# Side-chain substitutions in a nanobody against a Patulibacter pyridoxamine 5'-phosphate oxidase

The site on this Patulibacter pyridoxamine 5'-phosphate oxidase poses a problem of mixed chemistry. It is built mostly from β-strands, where small nonpolar side chains lie among arginines, acidic residues and a tyrosine. A binder has to cover the nonpolar surface while accommodating the charges around it. All structures and binding changes described here are computed by a model that evaluates predicted interfaces, and none is measured.

Target sequence: MSTSLDGRPAELLTGVNFATVVTQDPDGRPHASVAWVHTDGTSVLLNSAEGRRWPRQLRDRGEALVVVRSEENPYEYVEIRARLVEDTHEGAREQIDELSHKYLGKDYPFLQPGEQRIRFGLAPTEVAHRGG

Starting nanobody (VHH): QVQLQESGGGLVQAGGSLRLSCVASGRTLSFDVLVWFRQAPGKERKFVAAIVIKVAFYAESVKGRFTISRDNAKNTVHLQMNSLKPEDTAVYYCHSEDVPRGEEYWGKGTQVTVSS

Structure prediction before any mutation:
């Protein structure tokens, strides 16, 4: 097991692949959500909005499981256990636009009036690459 | 169509063990969120254990006693229940969620009864 986001795990996070973000309620039950993802080589980078379940659960526990499956090879994926280390509204609007360019090729088109975006950085505690 | 079928329930004395199985048909569950729930008579259905790929999650009341695992070759998820207590008596349900499609599936349940 590794804590490094380099090599093939980093390629999966920087590529156009979707993340499954697994957070837990107070009883420990996991809930899974699909999200856009990126990495700067040290952290898992995620974006969300205030009022949603998975940001609330992530904040409550300070940790999540992030799974990124290759869109090119459905048997290849990376599992990342990670701790929340950055949680801020600063730069969150810019980050969602950057993610939107990666996935849609344009600025984020779904921003609602009054919506407050959140920028999350998660530090990996375990990284496992499978099926590669 | 996806179908889930539980087995392995029964009557057991306190301190005993049971192993529940849930077999899926209609699709491979490798990336689904697989959950065991239980429901005692007149109570709400409660979370017991889950597995997401290879990572297990447990309700506090069962940690150290129950172990969830999967057998991908048989498209089966298991719940090994050790050190059973009368309060573990319930119908146990297998549940699967295909996260990208938002589809979820429930088994019909298997009764576990723990006598003192």
């Amino acid at each position: 097991m590794s804590t490094s986001l380099d090599g093939r795990p980093a390629e999966l996070l920087t590529g156009v692949n979707f993340a499954t973000v697994v957070t837990q309620d107070p009883d420990g039950r996991p809930h899974a959500s699909v999200a856009w993802v990126h990495t700067d080589g040290t952290s898992v980078l995620l974006n969300s909005a205030e009022g949603r379940r998975w940001p609330r659960q992530l904040r409550d526990r300070g940790e999540a499981l992030v799974v990124v499956r290759s869109e090119e090879n459905p048997y290849e994926y990376v599992e990342i256990r990670a701790r929340l280390v950055e949680d801020t509204h600063e730069g969150a609007r810019e980050q969602i636009d950057e993610l939107s360019h990666k996935y849609l090729g344009k600025d984020y088109p779904f921003l609602q009036p009054g919506e407050q975006r959140i920028r999350f950085g998660l530090a990996p505690t375990e990284v496992a690459h499978r099926g590669g | 169509q996806v179908q889930l079928q539980e087995s392995g329930g029964g009557l057991v004395q306190a301190g005993g063990s049971l192993r529940l199985s849930c077999v899926a048909s209609g699709r491979t569950l490798s990336f689904d969120v697989l959950v065991w729930f239980r429901q005692a008579p007149g109570k709400e259905r409660k979370f017991v254990a889950a597995i997401v790929i290879k990572v297990a999650f447990y309700a506090e009341s069962v940690k150290g006693r129950f172990t969830i695992s999967r057998d991908n070759a048989k498209n089966t998820v298991h719940l090994q229940m050790n050190s059973l207590k009368p309060e573990d008596t319930a119908v146990y349900y297998c549940h699967s969620e295909d996260v990208p499609r938002g589809e979820e599936y429930w088994g019909k349940g298997t009764q576990v009864t723990v006598s003192s």

Residues are numbered sequentially along each chain, without an antibody numbering scheme. In the starting model, the nanobody's framework residues Phe37 and Phe47 meet target Arg29, with Phe47 also covering Gly28 and Pro30. CDR2 spreads over the strands carrying target Val22, Leu65 and Glu79. Phe31 of CDR1 lies against target Arg69 and Tyr77, and Val99 of CDR3 against target Ala32. Each mutant is made from, and compared with, the working design, meaning the best one so far.

## F57L and A59K

Combining F57L and A59K in CDR2 is predicted to diminish binding sharply. Binder Phe57 originally lies across target Val22, Gln24 and Pro30, while Ala59 grazes target Asp27. Although a lysine might complement that aspartate, the mutant has no reliable modelled pose. This pair alone cannot show which substitution is responsible, and the starting sequence remains the working design.

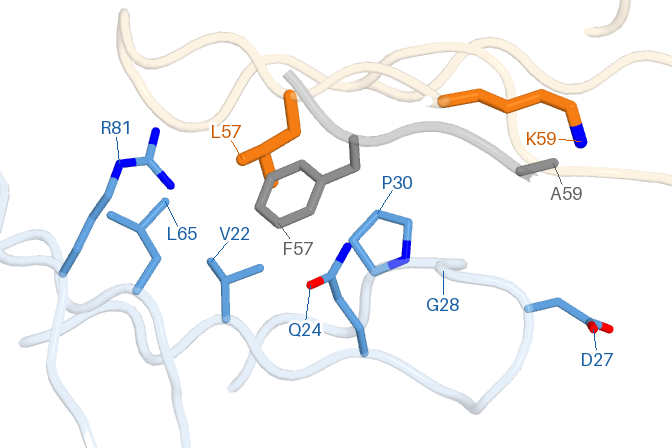
F57L and A59K near target Val22, Gln24, Asp27 and Pro30, with old side chains in gray, new ones in orange and target residues in blue. Only one of the repeated predictions is pictured each time, with dashes for its possible hydrogen bonds; the discussion ignores those that don't recur across predictions.

## V33L

With V33L in CDR1, computed binding goes up. Binder Val33 only brushes target Pro30 and Ala32, whereas leucine settles against Pro30. Its extra carbon probably supplies the reach to cover the nonpolar proline ring. V33L enters the working design.

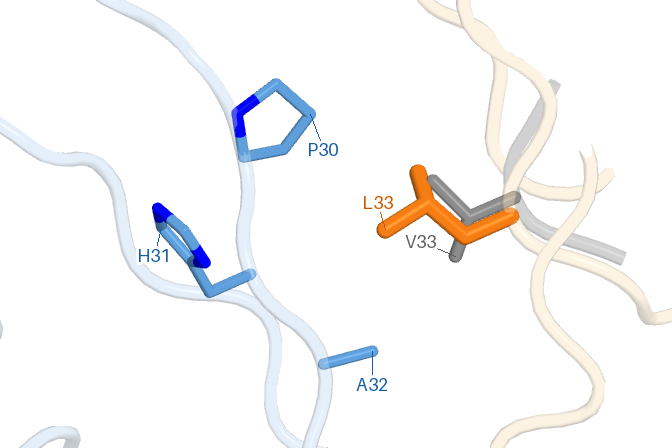
V33L beside target Pro30, His31 and Ala32.

## L33D

The predicted effect of L33D is strongly negative. The binder gives up the leucine that contacts target Pro30, and the model cannot place the mutant with confidence. A carboxylate is costly to strip of water, and a proline ring offers it no compensating partner, which may explain the result. Leu33 stays.

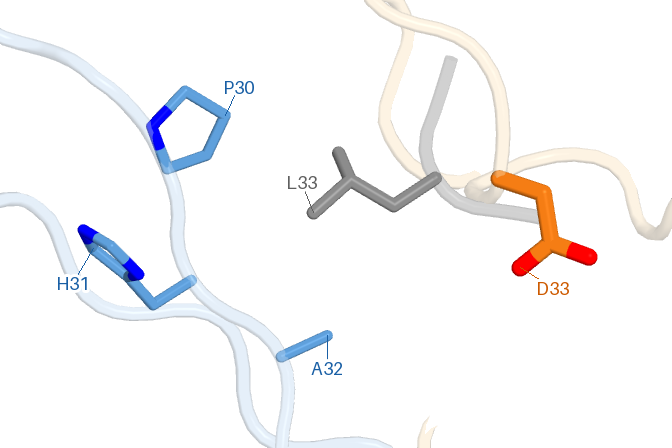
L33D laid onto the earlier design's pose, with target Pro30, His31 and Ala32.

## H95Q and V99M

Together, the CDR3 substitutions H95Q and V99M are expected to hurt binding. Binder His95 has no persistent contact, and glutamine only skims target Arg29. Val99 rests against target Ala32 and Ser33; the longer methionine keeps Ala32 but exchanges Ser33 for Thr20. Binder Val52 also loses target Leu65. A compact side chain may suit position 99 better, but the two effects cannot be separated, and neither substitution is kept.

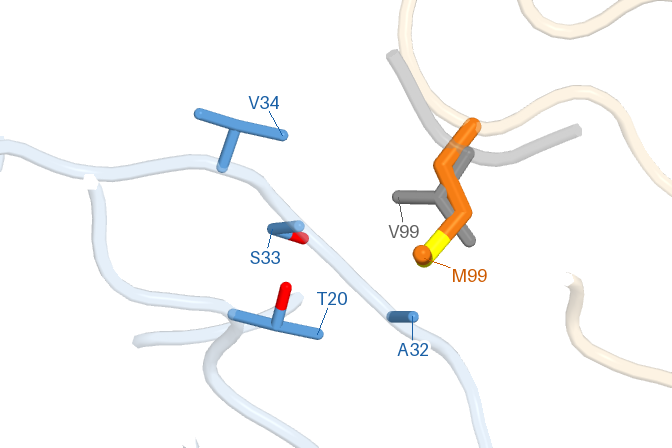
V99M with target Thr20, Ala32, Ser33 and Val34.

## L33Y

Predicted binding is weaker with L33Y in CDR1. Tyrosine preserves the leucine's contact with target Pro30 and adds hydrogen bonds to target Arg29 and the Pro30 backbone. In CDR2, however, binder Val52 shifts from target Leu65 to Pro30, and binder Lys54 moves away from target Arg130. The larger ring may disturb the seating of the binder by more than its hydrogen bonds repay. The working design retains leucine.

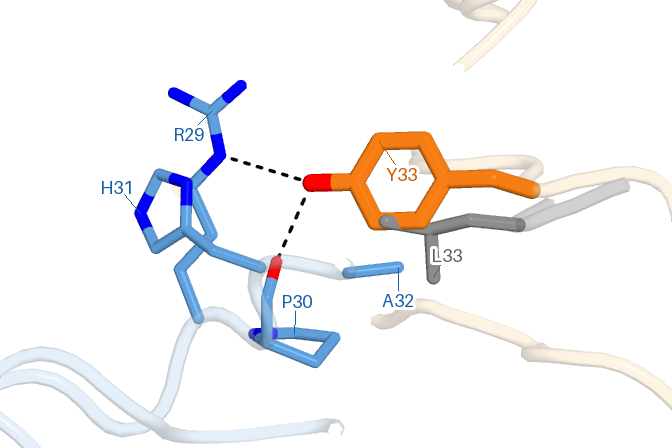
L33Y among target Arg29, Pro30, His31 and Ala32.

## F57L

On its own, F57L makes computed binding go down steeply. The CDR2 phenylalanine bridges target Val22, Gln24 and Pro30, and with leucine no dependable pose emerges. Both side chains are hydrophobic, so the breadth and flatness of the ring are probably what matter. The earlier loss with F57L and A59K therefore need not involve the lysine. Phe57 is retained.

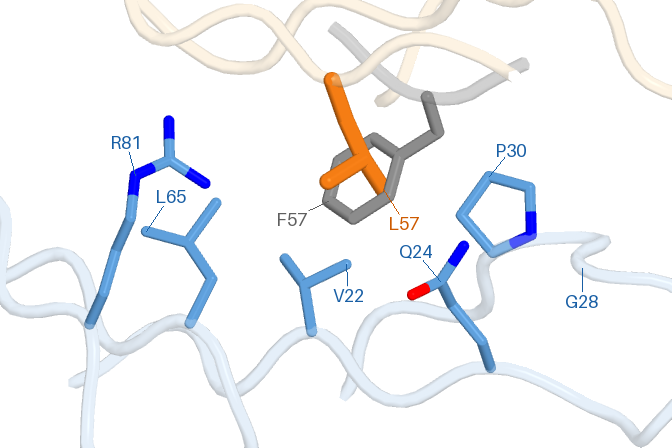
F57L facing target Val22, Gln24 and Pro30.

## F31D and F57L

Pairing F31D in CDR1 with F57L is predicted to diminish binding. Binder Phe31 lies against target Arg69 and Tyr77, and aspartate replaces that packing with a salt bridge to Arg69. Leu57 keeps target Val22 and reaches Leu65, but leaves Gln24 and Pro30. Neighbouring binder residues adjust: Leu33 gains target His31 and Ala32, Ile53 gains Arg69, and Val52 loses Val22 and Leu65.

The predicted loss is milder than with F57L alone, which suggests that the aspartate partly offsets the missing ring. The pair is not adopted.

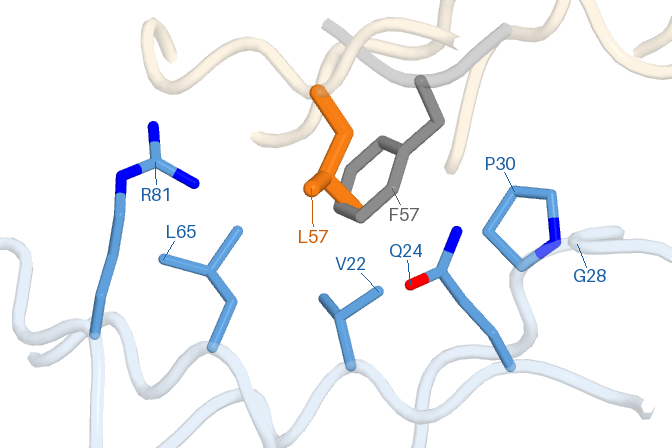
F57L, from the double mutant, near target Val22, Gln24, Pro30 and Leu65.

## F31D and V52L

When F31D accompanies V52L in CDR2, the predicted effect is positive. Binder Asp31 again trades the phenylalanine's packing for a salt bridge with target Arg69. Val52 sits against target Val22 and Leu65, whereas Leu52 has only glancing contact with Thr20 and Val22. Elsewhere, binder Phe47 gains target Asp27, while Ile53 loses Val67 and Lys54 stops leaning on Arg130.

Charge pairing is a plausible source of the gain, though neither substitution is tested alone. Both join the working design.

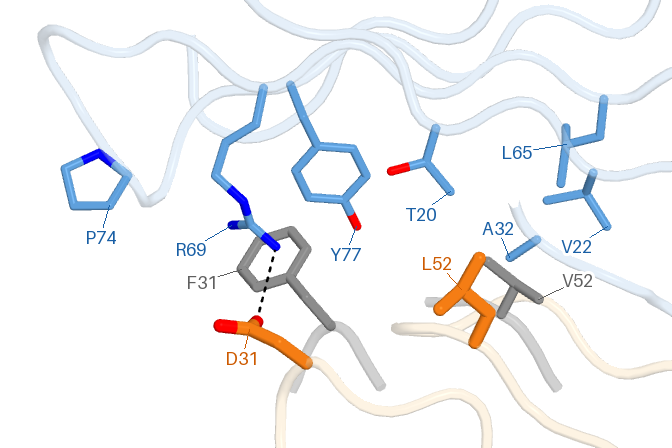
V52L and F31D with target Thr20, Val22, Leu65, Arg69 and Tyr77.

## V99P

Computed binding goes down with V99P in CDR3. Binder Val99 covers target Ala32 and Ser33, but proline reaches only Ala32, and binder Leu33 picks up target His31. Proline also restricts the backbone and would sit directly before the binder's Pro100, so a stiffer loop may contribute along with the lost contact. Valine remains.

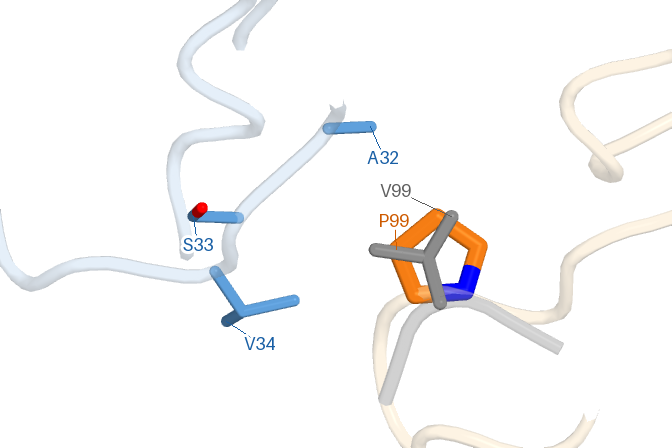
V99P next to target Ala32, Ser33 and Val34.

## L33A and F57Y

The combination of L33A in CDR1 and F57Y in CDR2 is expected to hurt binding severely. Both original side chains contact target Pro30, with Phe57 also spanning Val22 and Gln24, and the mutant yields no trustworthy pose. Alanine may be too short to reach the proline, or the tyrosine hydroxyl may be hard to accommodate. The pair does not distinguish these explanations, and the working design is unchanged.

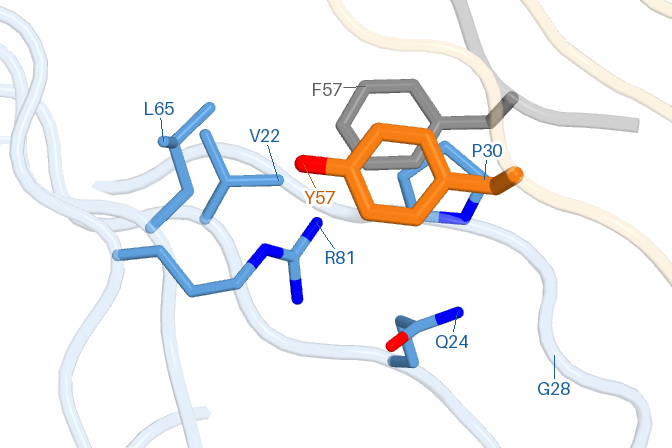
F57Y with target Val22, Gln24, Pro30 and Leu65.

## L33Q

Predicted binding is much weaker with L33Q. The leucine's contact with target Pro30 gives way to a complex that the model cannot settle. Glutamine is uncharged and close to leucine in size, so the failure of aspartate here is unlikely to be a matter of charge alone. Binder position 33 appears to need a nonpolar surface of moderate size, and Leu33 is kept.

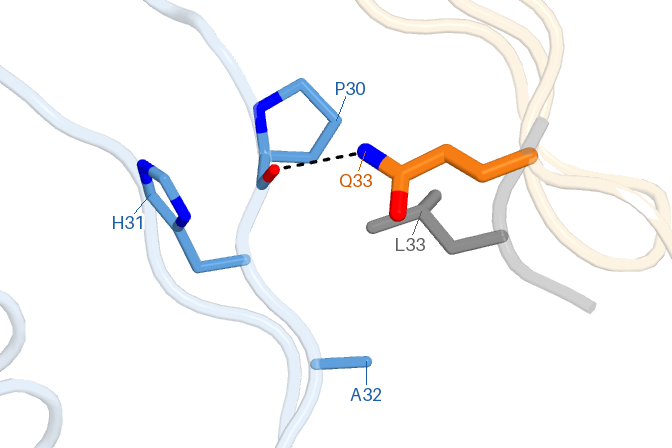
L33Q near target Pro30, His31 and Ala32.

## V55I

V55I, in CDR2, is predicted to boost binding. Valine and isoleucine both lie against target Leu65 and Glu79, so no new partner accounts for the gain. Isoleucine keeps the β-branched shape and adds a carbon, which may fill the space over those strand residues more closely. The substitution is carried forward.

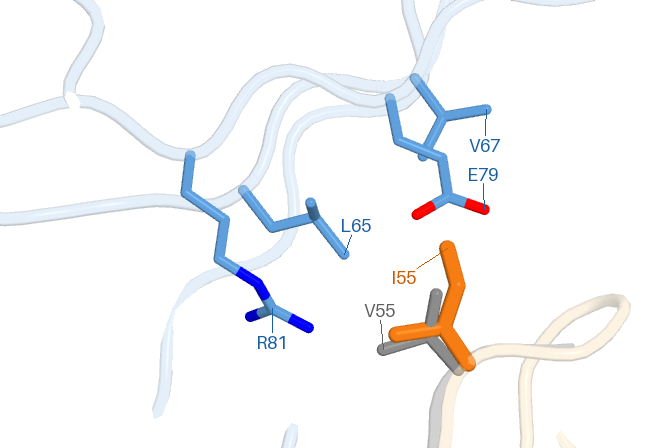
V55I over target Leu65, Val67, Glu79 and Arg81.

## F57W

F57W leaves computed binding about the same. Tryptophan maintains the phenylalanine's contacts with target Val22, Gln24 and Pro30 and extends to Leu65, while binder Val99 gains contact with target Ser33. Set against the leucine mutants, this supports a preference for a broad aromatic face in this part of CDR2, with no evident reward for extra area. The working design keeps Phe57.

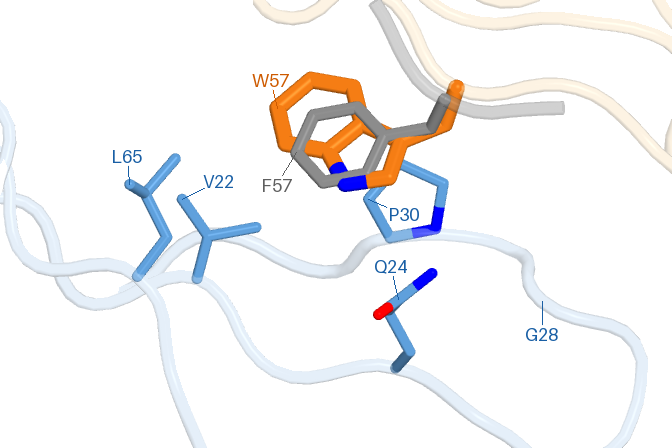
F57W against target Val22, Gln24, Pro30 and Leu65.

## I53D

For I53D in CDR2, the predicted effect is negative. Binder Ile53 rests on target Tyr77, which the shorter aspartate hardly reaches. Target Arg69 is nearby, but no salt bridge to the new residue appears. The mutant seems to surrender hydrophobic contact without finding a partner for its charge, and isoleucine stays.

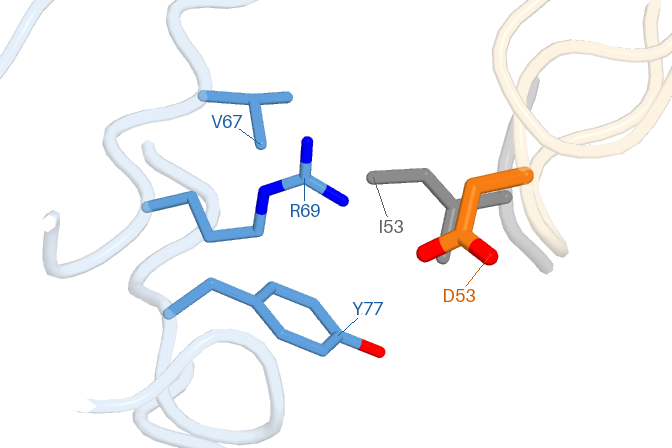
I53D beside target Val67, Arg69 and Tyr77.

## D31E and H95S

Predicted binding is essentially unchanged by D31E in CDR1 together with H95S in CDR3. Glutamate preserves the aspartate's salt bridge to target Arg69. Serine loses the histidine's faint contact with target Arg29, and binder Glu104 forms a salt bridge with that arginine. Either acid seems able to reach Arg69, although opposing effects could be hidden within the pair. Neither substitution is taken up.

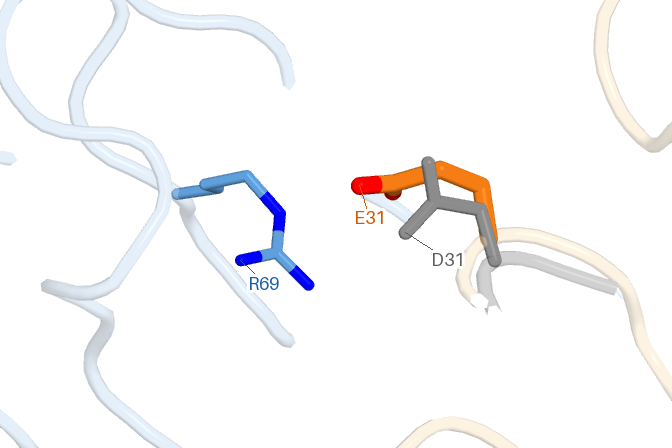
D31E with target Arg69.

## P100I

The CDR3 substitution P100I is expected neither to help nor to hurt. In this comparison, binder Pro100 and its replacement both make only light contact with target Val34. The position probably lies at the rim of the interface, where a larger hydrophobic side chain buries little more surface. Proline is retained.

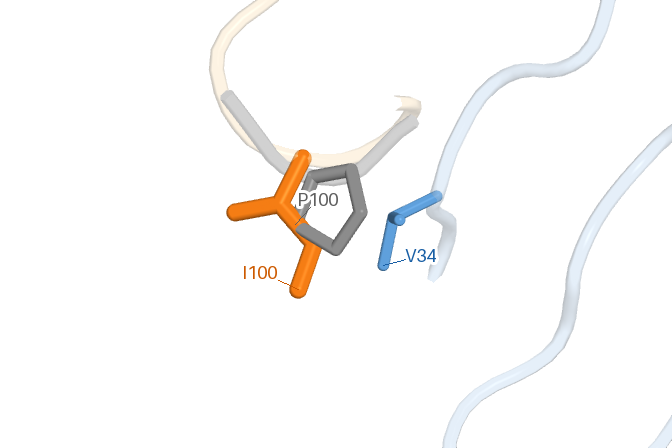
P100I near target Val34.

## K54E

Reversing a CDR2 charge with K54E is expected to help binding. Lysine and glutamate each just graze target Tyr77, and no new salt bridge forms, so direct contacts do not explain the gain. Longer-range electrostatics may do so: binder Lys54 lies close to the like charge of target Arg130 in the starting model, and an acid could suit those surroundings better. K54E becomes part of the working design.

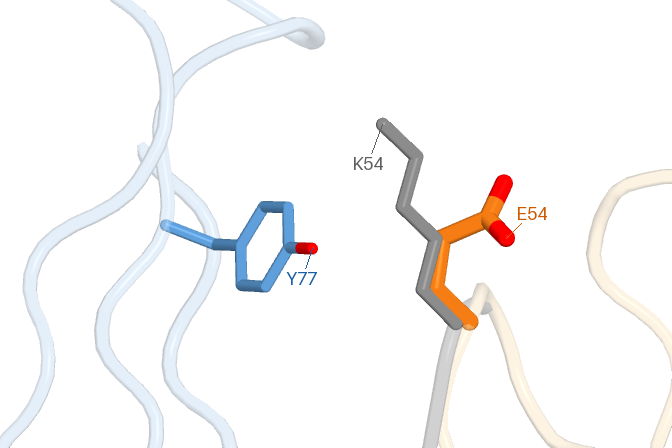
K54E beside target Tyr77.

## E97D

With E97D in CDR3, computed binding holds roughly steady. Binder Glu97 has a marginal contact with target Ala32, and the shorter aspartate has no lasting contact at all. The charge is conserved, and the lost contact apparently contributes little. Glu97 remains.

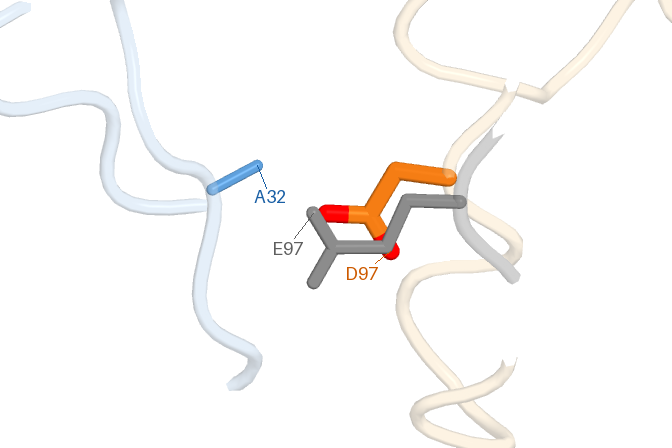
E97D near target Ala32.

## The resulting design

The best design overall carries F31D, V33L, V52L, K54E and V55I. Its predicted binding is far stronger than that of the starting nanobody, and its interface is modelled with confidence.

Final sequence: QVQLQESGGGLVQAGGSLRLSCVASGRTLSDDLLVWFRQAPGKERKFVAAILIEIAFYAESVKGRFTISRDNAKNTVHLQMNSLKPEDTAVYYCHSEDVPRGEEYWGKGTQVTVSS

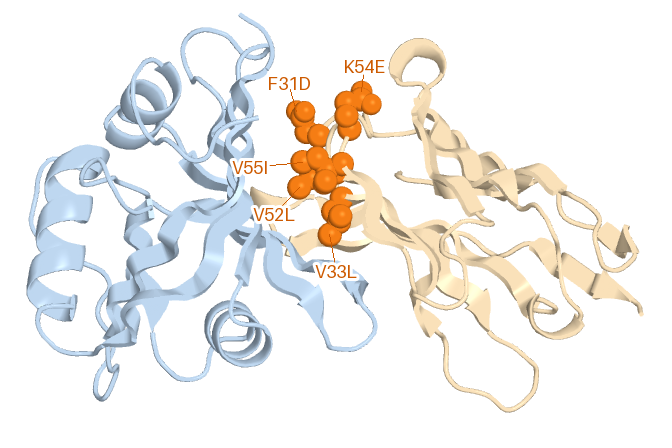
The whole final complex, with the target in pale blue, the binder in pale orange and the side chains that differ from the start as orange spheres.

## What this target wants from a binder

The predictions favor a nonpolar core around target Pro30, formed by binder Leu33, Phe47, Ala50 and Phe57, with Phe37 against the adjacent target Arg29. Of these, positions 33 and 57 are tested and both are sensitive. Position 33 does best with a medium-sized aliphatic side chain, leucine. Position 57 calls for phenylalanine or tryptophan to span target Val22, Gln24 and Pro30.

Around that core, the predictions favor branched hydrophobic residues in the binder: Ile55 on target Leu65 and Glu79, Ile53 on Tyr77, and Val99 on Ala32 and Ser33. Acids suit binder position 54 and probably position 31, which pairs with target Arg69, although the gain there is shared with V52L. Binder positions 97 and 100 tolerate the replacements tried.

The substitutions to avoid, by these predictions, are aspartate, glutamine or tyrosine at binder position 33, leucine at 57, aspartate at 53 and proline at 99. Added hydrogen bonds or contacts do not by themselves raise computed binding, and appear to be a poor exchange for a close nonpolar fit over target Pro30.